The target sequence, a ribonuclease inhibitor-like protein from Megalobrama amblycephala (possibly one domain of it), was: MSFNDLQDSGVKLLSDGLKSPNCQLEKLRLCGCKVTDIGCGYLASALRSNPSHLRELDLRGNNLGESGVKMLSDLLNDPNCTLNKFMYVEQ
The starting binder, a 63-residue helical minibinder, was: SKKAEAILLLAKALEFPDPEAGKKAADILNEALEDEDISDEEIEKYMKKALAILEEAEKKHHN

Every structure and every outcome in this account was computed by a model, and none was measured. Whether any of these designs truly binds is unknown.

The site on the target combined three kinds of surface. Its helices offered a mostly greasy face (L6, G10, V11, L13, L14, G17 and L18, with the polar Q7). A short strand, K27 to R29, added positive charge at its two ends. The surrounding loops, including N22 to E26 and L30 to C33, exposed backbone groups able to hydrogen bond.

The starting binder met this site with its first two helices. On helix 1, I7, L10, A11 and L14 faced the target's greasy helices, while the K3 side chain hydrogen bonded to the backbone of C31 and G32. On helix 2, the N30 side chain hydrogen bonded to the backbone of K27 and R29, L33 sat against L30, and E34 formed a salt bridge with R29. Between the helices, the binder's E15 and F16 used their own backbone to hydrogen bond to N22. Each mutant below was compared with the parent sequence, meaning the best design up to that point.

## A11->M and E15->S

The paired A11->M and E15->S change was predicted to hurt, and badly. The parent sequence stayed as it was. In it, A11 on helix 1 lay against the target's L13 and L14, and E15, near the end of the same helix, hydrogen bonded through its backbone to N22. The mutant's placement was too uncertain for its new contacts to be read. Methionine's greater bulk at position 11 may have been a problem, but the two edits were not separated.

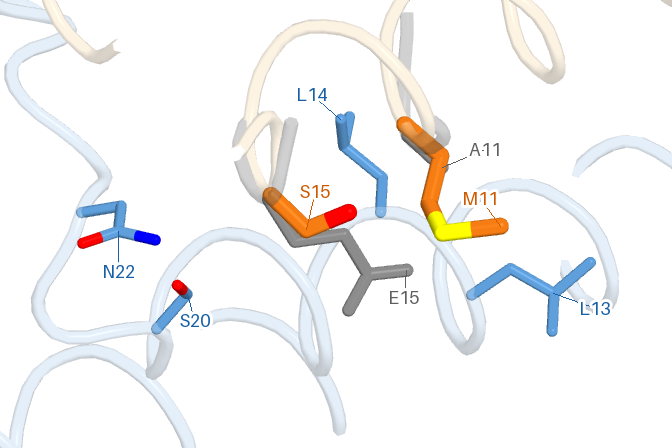
Close-up of the A11->M and E15->S edits, with the old side chains in gray, the new ones in orange and target residues L13, L14, S20 and N22 in blue. The close-ups each come from a single predicted structure, whose polar contacts are dashed; the text follows the consensus of the predictions, so the two can differ.

## D27->E and E34->S

Together, the D27->E and E34->S mutations were predicted to boost affinity for the target, and the double mutant became the parent sequence. D27, on helix 2, only grazed the target's L25, and so did E27. E34, further along that helix, had paired its charge with R29 but also sat near the like-charged D58. S34 kept the contact with R29 without the salt bridge. Relief from the repulsion by D58 may have outweighed the lost pairing, though the share owed to each edit is unknown.

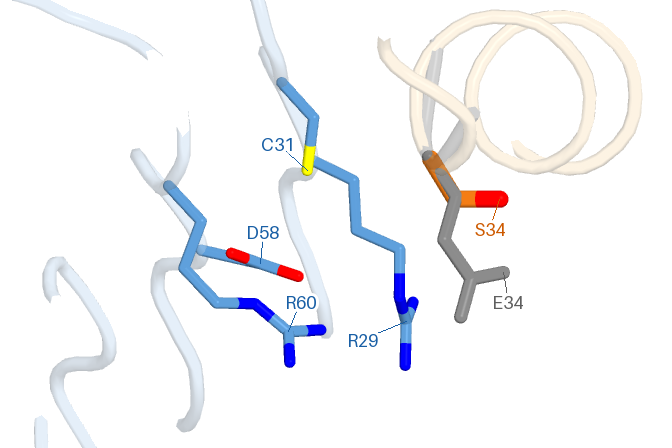
Close-up of the E34->S edit near target residues R29, C31, D58 and R60.

## E15->W and E36->N

E15->W with E36->N: a worse binder, by prediction. The parent sequence was kept. W15 lay against the target's D16, G17 and S20, but the backbone hydrogen bond from position 15 to N22 was gone, as was the one between the binder's L14 and C23. In the loop after helix 2, E36 had rested on C31 with its charge close to E90, and N36 made only light contact with C31, G32 and G61. The large tryptophan ring may have disturbed the end of helix 1, but the pair leaves this unproven.

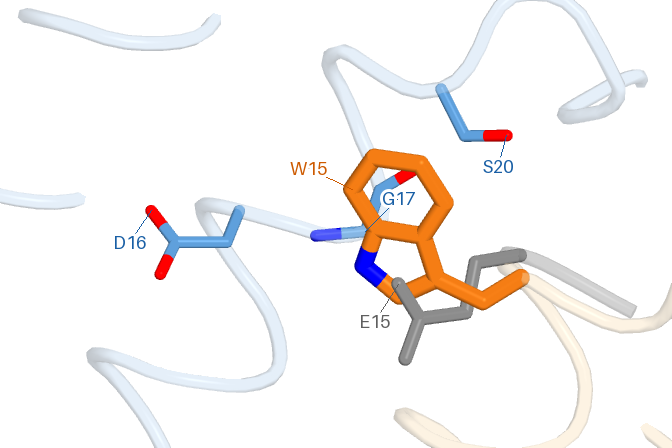
Close-up of the E15->W edit near target residues D16, G17 and S20.

## E15->K

The E15->K change was predicted to do essentially nothing, and the parent sequence was retained. The backbone hydrogen bond from E15 to the target's N22 disappeared, and K15 made only slight contact with S20 and N22. Since even a reversal of charge left the prediction level, the side chain at this position probably contributed little.

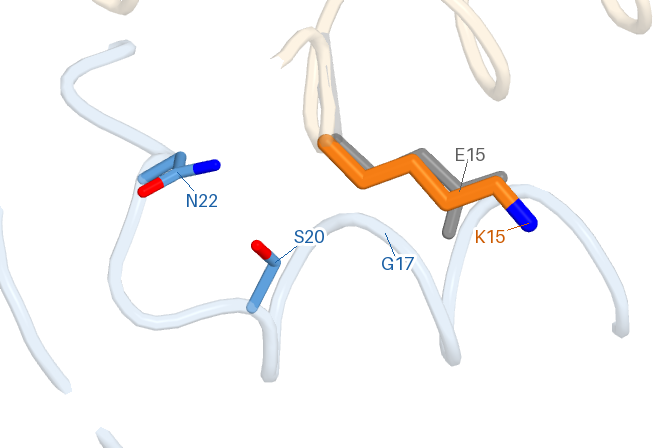
Close-up of the E15->K edit near target residues G17, S20 and N22.

## L33->Q

The L33->Q mutation was predicted to compromise affinity for the target severely, so the parent sequence was unchanged. L33, on helix 2, sat against the target's L30 and shared a backbone-to-backbone hydrogen bond with C31. Q33 kept both contacts, and the only listed loss was K3's contact with G32. The contact pattern therefore explains little. A likely reason is polarity, since glutamine placed an amide against greasy L30.

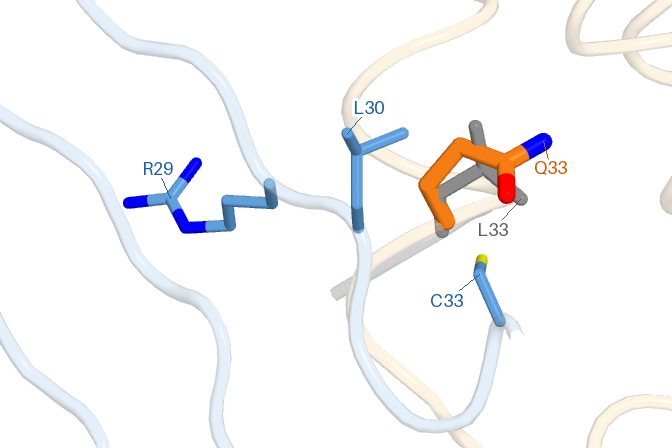
Close-up of the L33->Q edit near target residues R29, L30 and C33.

## L14->A

L14->A: a better binder, by prediction, and the new parent sequence. L14, on helix 1, had touched the target's G17, L18, C23 and L25 and shared a backbone hydrogen bond with C23. A14 kept only G17. Elsewhere, the binder's L10 gained contact with L28 and A26 with L25, while F16 lost its backbone hydrogen bond to N22 and P19 its contact there. The smaller side chain may have let the helices settle more favorably, which would explain a gain despite fewer contacts at position 14 itself.

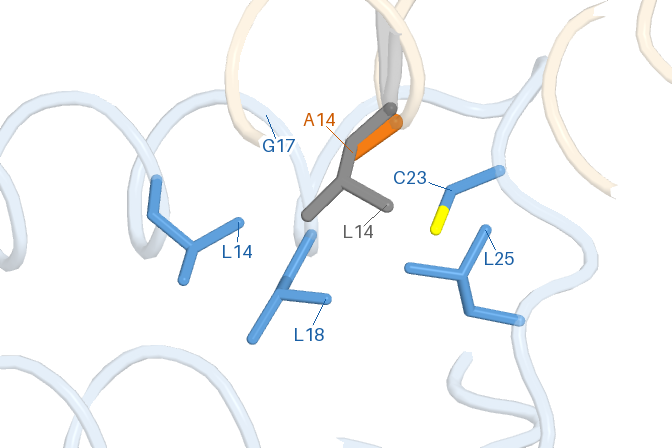
Close-up of the L14->A edit near target residues L14, G17, L18, C23 and L25.

## E20->K

The E20->K change seemed, in the prediction, to do nothing, and the parent sequence stood. Position 20, on helix 2, had no lasting contact with the target as glutamate and none as lysine. Reversing its charge probably mattered little because the residue lay outside the interface.

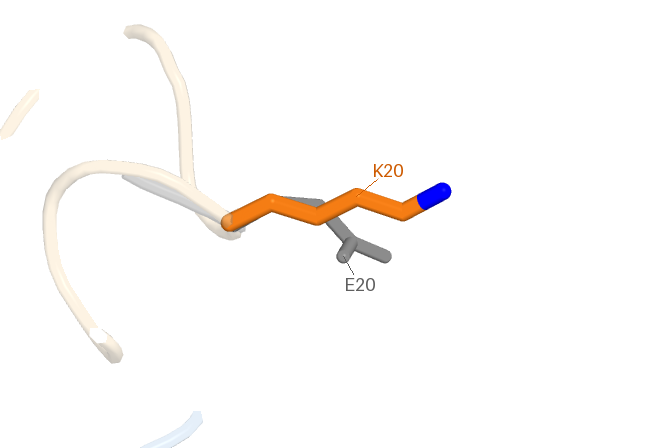
Close-up of the E20->K edit, with no target residue near enough to be drawn.

## K60->R

The K60->R mutation was predicted to spare affinity for the target, neither raising nor lowering it noticeably. The parent sequence was kept. K60 sat on helix 3, away from the target, and neither side chain made a steady contact. The edit also preserved the positive charge, so little difference would be expected.

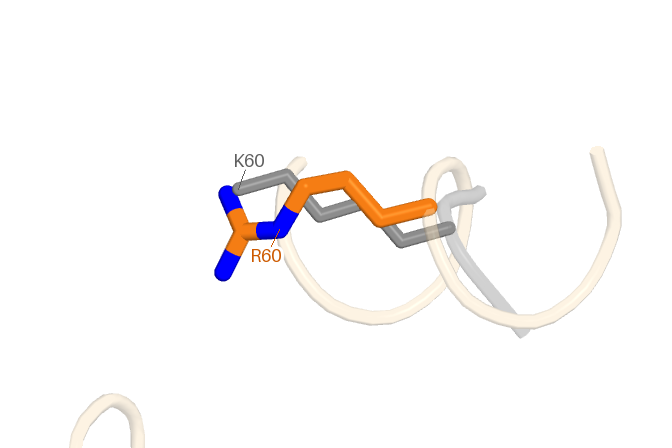
Close-up of the K60->R edit, with no target residue near enough to be drawn.

## E15->A

E15->A: no real change in predicted binding, and no change to the parent sequence. The backbone hydrogen bond to the target's N22 was again absent, and A15 only brushed G17, S20 and N22. Alanine removed the charge and most of the side chain at no predicted cost, which suggests, as lysine had, that neither was essential here.

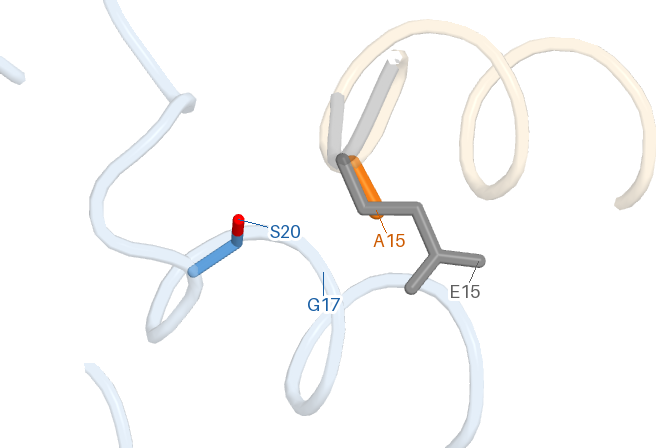
Close-up of the E15->A edit near target residues G17 and S20.

## E15->Y and N30->D

The combined E15->Y and N30->D change was predicted to hurt, and the parent sequence was retained. Y15 lay against the target's D16 and G17 in place of the backbone hydrogen bond to N22. On helix 2, the N30 side chain had hydrogen bonded to the backbone of both K27 and R29 and touched L28. D30 kept only the R29 part, adding a salt bridge with that residue, and the binder's E31 gained another. Contacts from I7 to L30 and from L10 to L28 were lost. The added charge pairing perhaps did not repay these losses, but neither edit can be blamed alone.

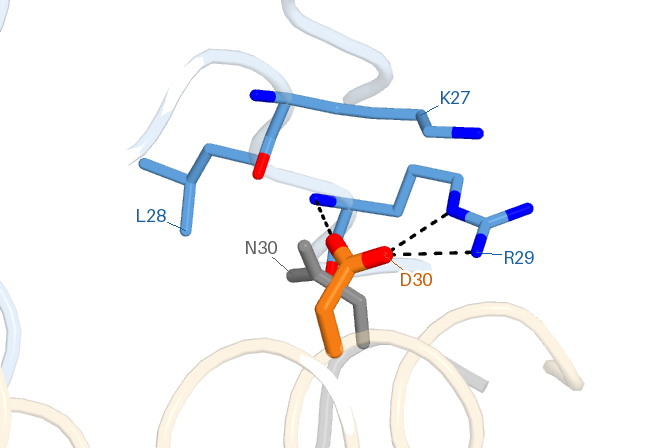
Close-up of the N30->D edit near target residues K27, L28 and R29.

## E36->A

The E36->A mutation was predicted to spare affinity for the target, and the parent sequence remained in place. In the loop after helix 2, A36 still rested on the target's C31, as E36 had. The edit also removed a negative charge from the neighborhood of E90, yet this brought no clear gain, so that repulsion was probably weak.

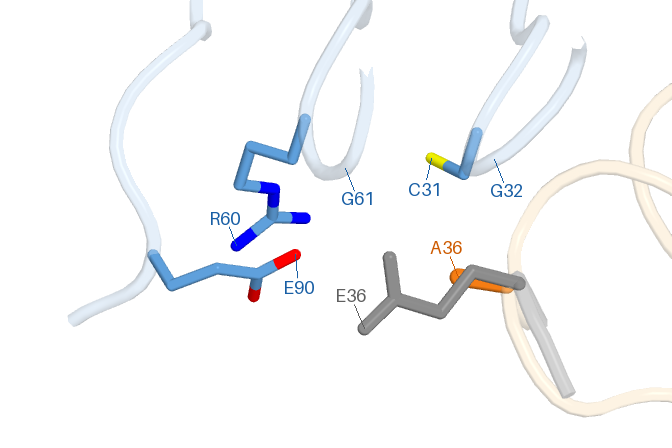
Close-up of the E36->A edit near target residues C31, G32, R60, G61 and E90.

## K2->L

K2->L: a better binder, by prediction, and it became the parent sequence. Position 2, at the start of helix 1, had no steady contact with the target either before or after the edit. Nothing in the contacts explains the improvement.

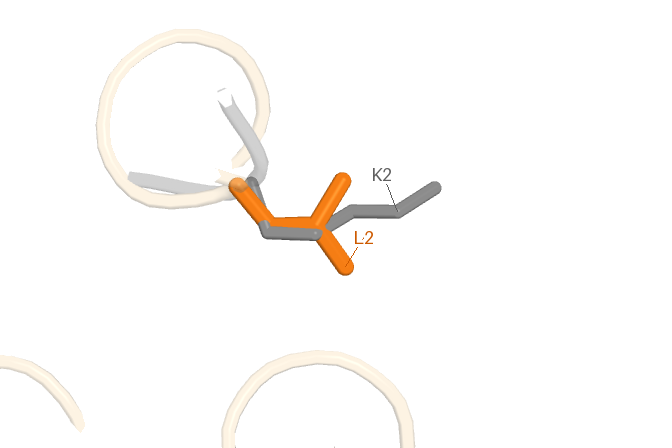
Close-up of the K2->L edit, with no target residue near enough to be drawn.

## A14->H and N30->D

The A14->H and N30->D change was predicted to hurt greatly, and the parent sequence was kept. H14 left the target's G17 and lay against L25 instead. D30 again exchanged contacts with K27 and L28 for a salt bridge with R29. Further losses were L10's contact with L28, E15's backbone hydrogen bond to N22 and P19's contact with Q24. Histidine's larger, polar ring may have suited the spot beside G17 poorly, though the damage cannot be divided between the edits.

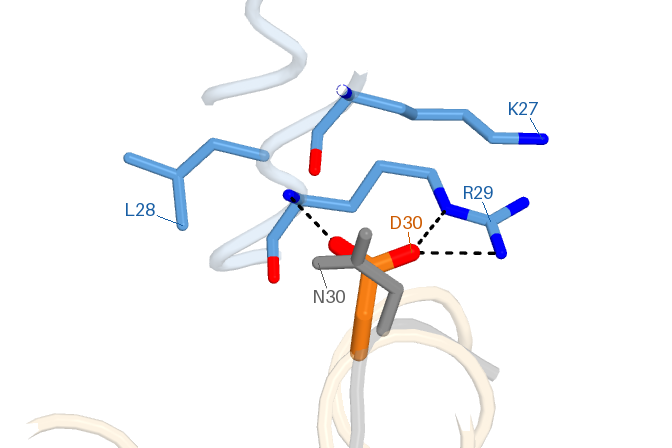
Close-up of the N30->D edit near target residues K27, L28 and R29.

## I7->L

The I7->L mutation was predicted to compromise affinity for the target heavily, leaving the parent sequence as it was. I7, on helix 1, lay against the target's Q7, G10, L30 and C33. The mutant had no dependable placement, so its contacts could not be compared. Leucine is as greasy as isoleucine and has the same number of atoms, so the difference may lie in side-chain shape.

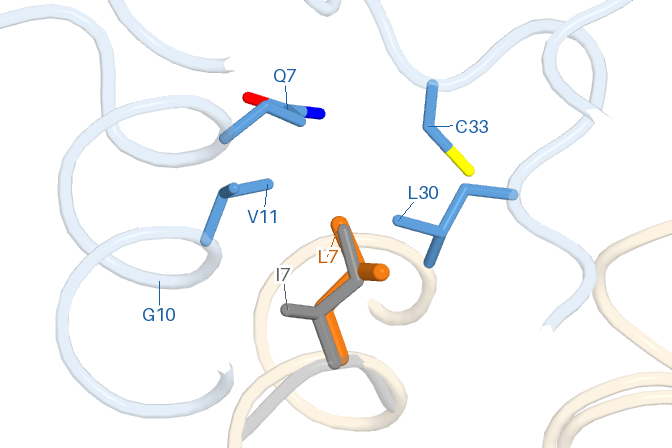
Close-up of the I7->L edit, with the variant laid onto the parent's pose, near target residues Q7, G10, V11, L30 and C33.

## L33->V and E36->A

L33->V with E36->A: a much worse binder, by prediction, and the parent sequence stayed. V33 still met the target's L30, added C33 and kept the backbone hydrogen bond with C31. A36 touched C31 and G32 only lightly, and N30 lost its contact with R29. Because E36->A alone had been predicted neutral in a closely related parent, suspicion falls on valine, which is shorter than leucine, but the pair does not prove it.

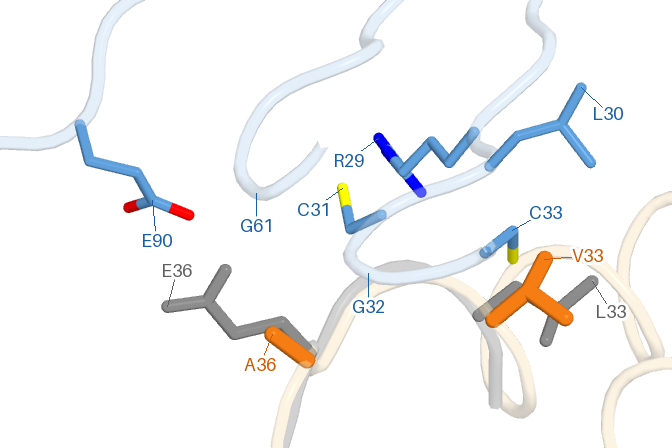
Close-up of the L33->V and E36->A edits near target residues R29, L30, C31, G32, C33, G61 and E90.

## K3->Y and A4->Y

The K3->Y and A4->Y change was predicted to hurt severely, and the parent sequence was not replaced. On helix 1, the K3 side chain had hydrogen bonded to the backbone of the target's C31 and G32, while A4 lay against L6. Y3 shifted to the backbone and side chain of R29. Y4 took up L30, C33 and the backbone of C31, leaving L6. K23 also lost its contact with Q24. Two bulky rings may have forced this rearrangement, and the new hydrogen bonds did not rescue the prediction.

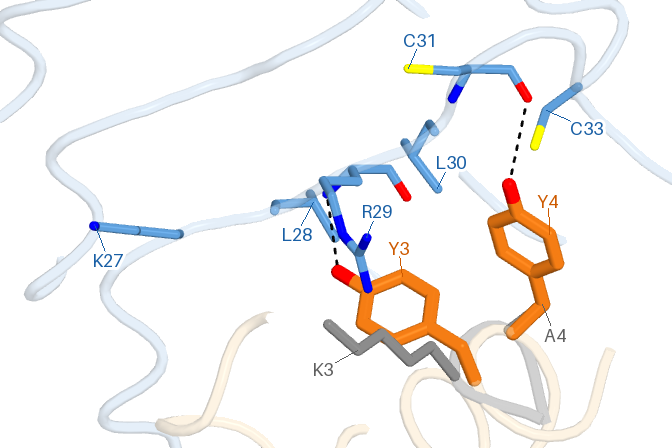
Close-up of the K3->Y and A4->Y edits, with the old binder laid onto the new pose, near target residues K27, L28, R29, L30, C31 and C33.

## F16->M and L33->H

The F16->M and L33->H mutations were together predicted to compromise affinity for the target severely, and the parent sequence was kept. F16, in the loop after helix 1, had only grazed the target's N22, whereas L33 met L30 and bonded to the backbone of C31. No trustworthy placement was available for the mutant. Polar histidine facing greasy L30 is a plausible cause, but the edits were not tested apart.

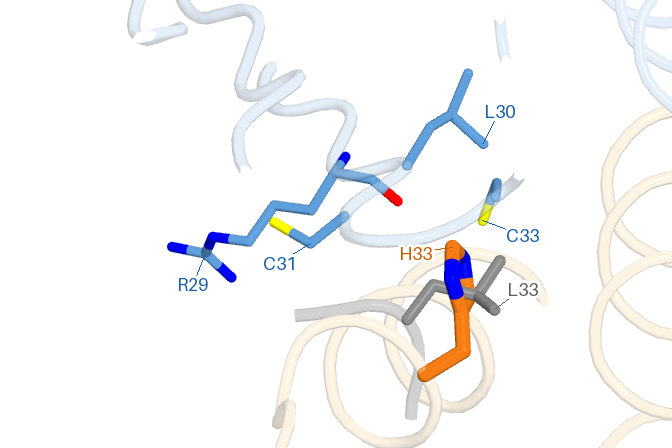
Close-up of the L33->H edit near target residues R29, L30, C31 and C33.

## The final sequence

The best design carried K2->L, L14->A, D27->E and E34->S, and was predicted to be a far better binder than the starting one: SLKAEAILLLAKAAEFPDPEAGKKAAEILNEALSDEDISDEEIEKYMKKALAILEEAEKKHHN

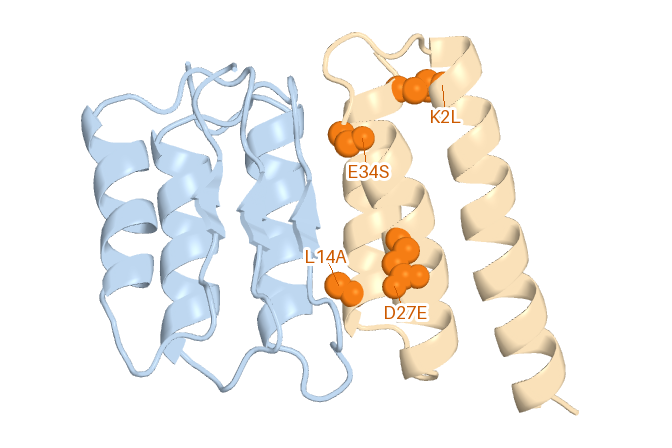
The whole final complex, with the target in pale blue, the binder in pale orange and the side chains that differ from the start as orange spheres.

## What this target wants from a binder

The predictions favored a greasy core on the binder's first two helices. Position 33 gave the most consistent lesson: leucine against the target's L30 was preferred, glutamine alone was heavily penalized, and valine and histidine fared as badly in company. Position 7 favored isoleucine, and even leucine was costly. At position 14, small alanine beside G17 was better than leucine, and histidine did poorly in a pair. Alanines at 4 and 11 also suited the close contacts with L6, L13 and L14, although larger residues there were tried only alongside other edits.

Around this core, the model favored side chains that reach the target's exposed backbone. K3 served C31 and G32, and N30 served K27 and R29. Aspartate at 30 appeared only in losing pairs, so its extra salt bridge with R29 is a doubtful trade. Serine at 34 arrived in an improved pair, which hints that a negative charge near D58 is unnecessary.

Position 15 tolerated lysine and alanine, while tryptophan, tyrosine and serine appeared only in combinations that lost. Position 36 accepted alanine. Positions 20 and 60, away from the target, were indifferent to the edits tried, but K2->L showed that a residue without contacts can still shift the prediction. Overall, the predictions advise against polar groups facing L30, bulk where the helices meet closely, and new charge pairs bought at the expense of well-placed contacts.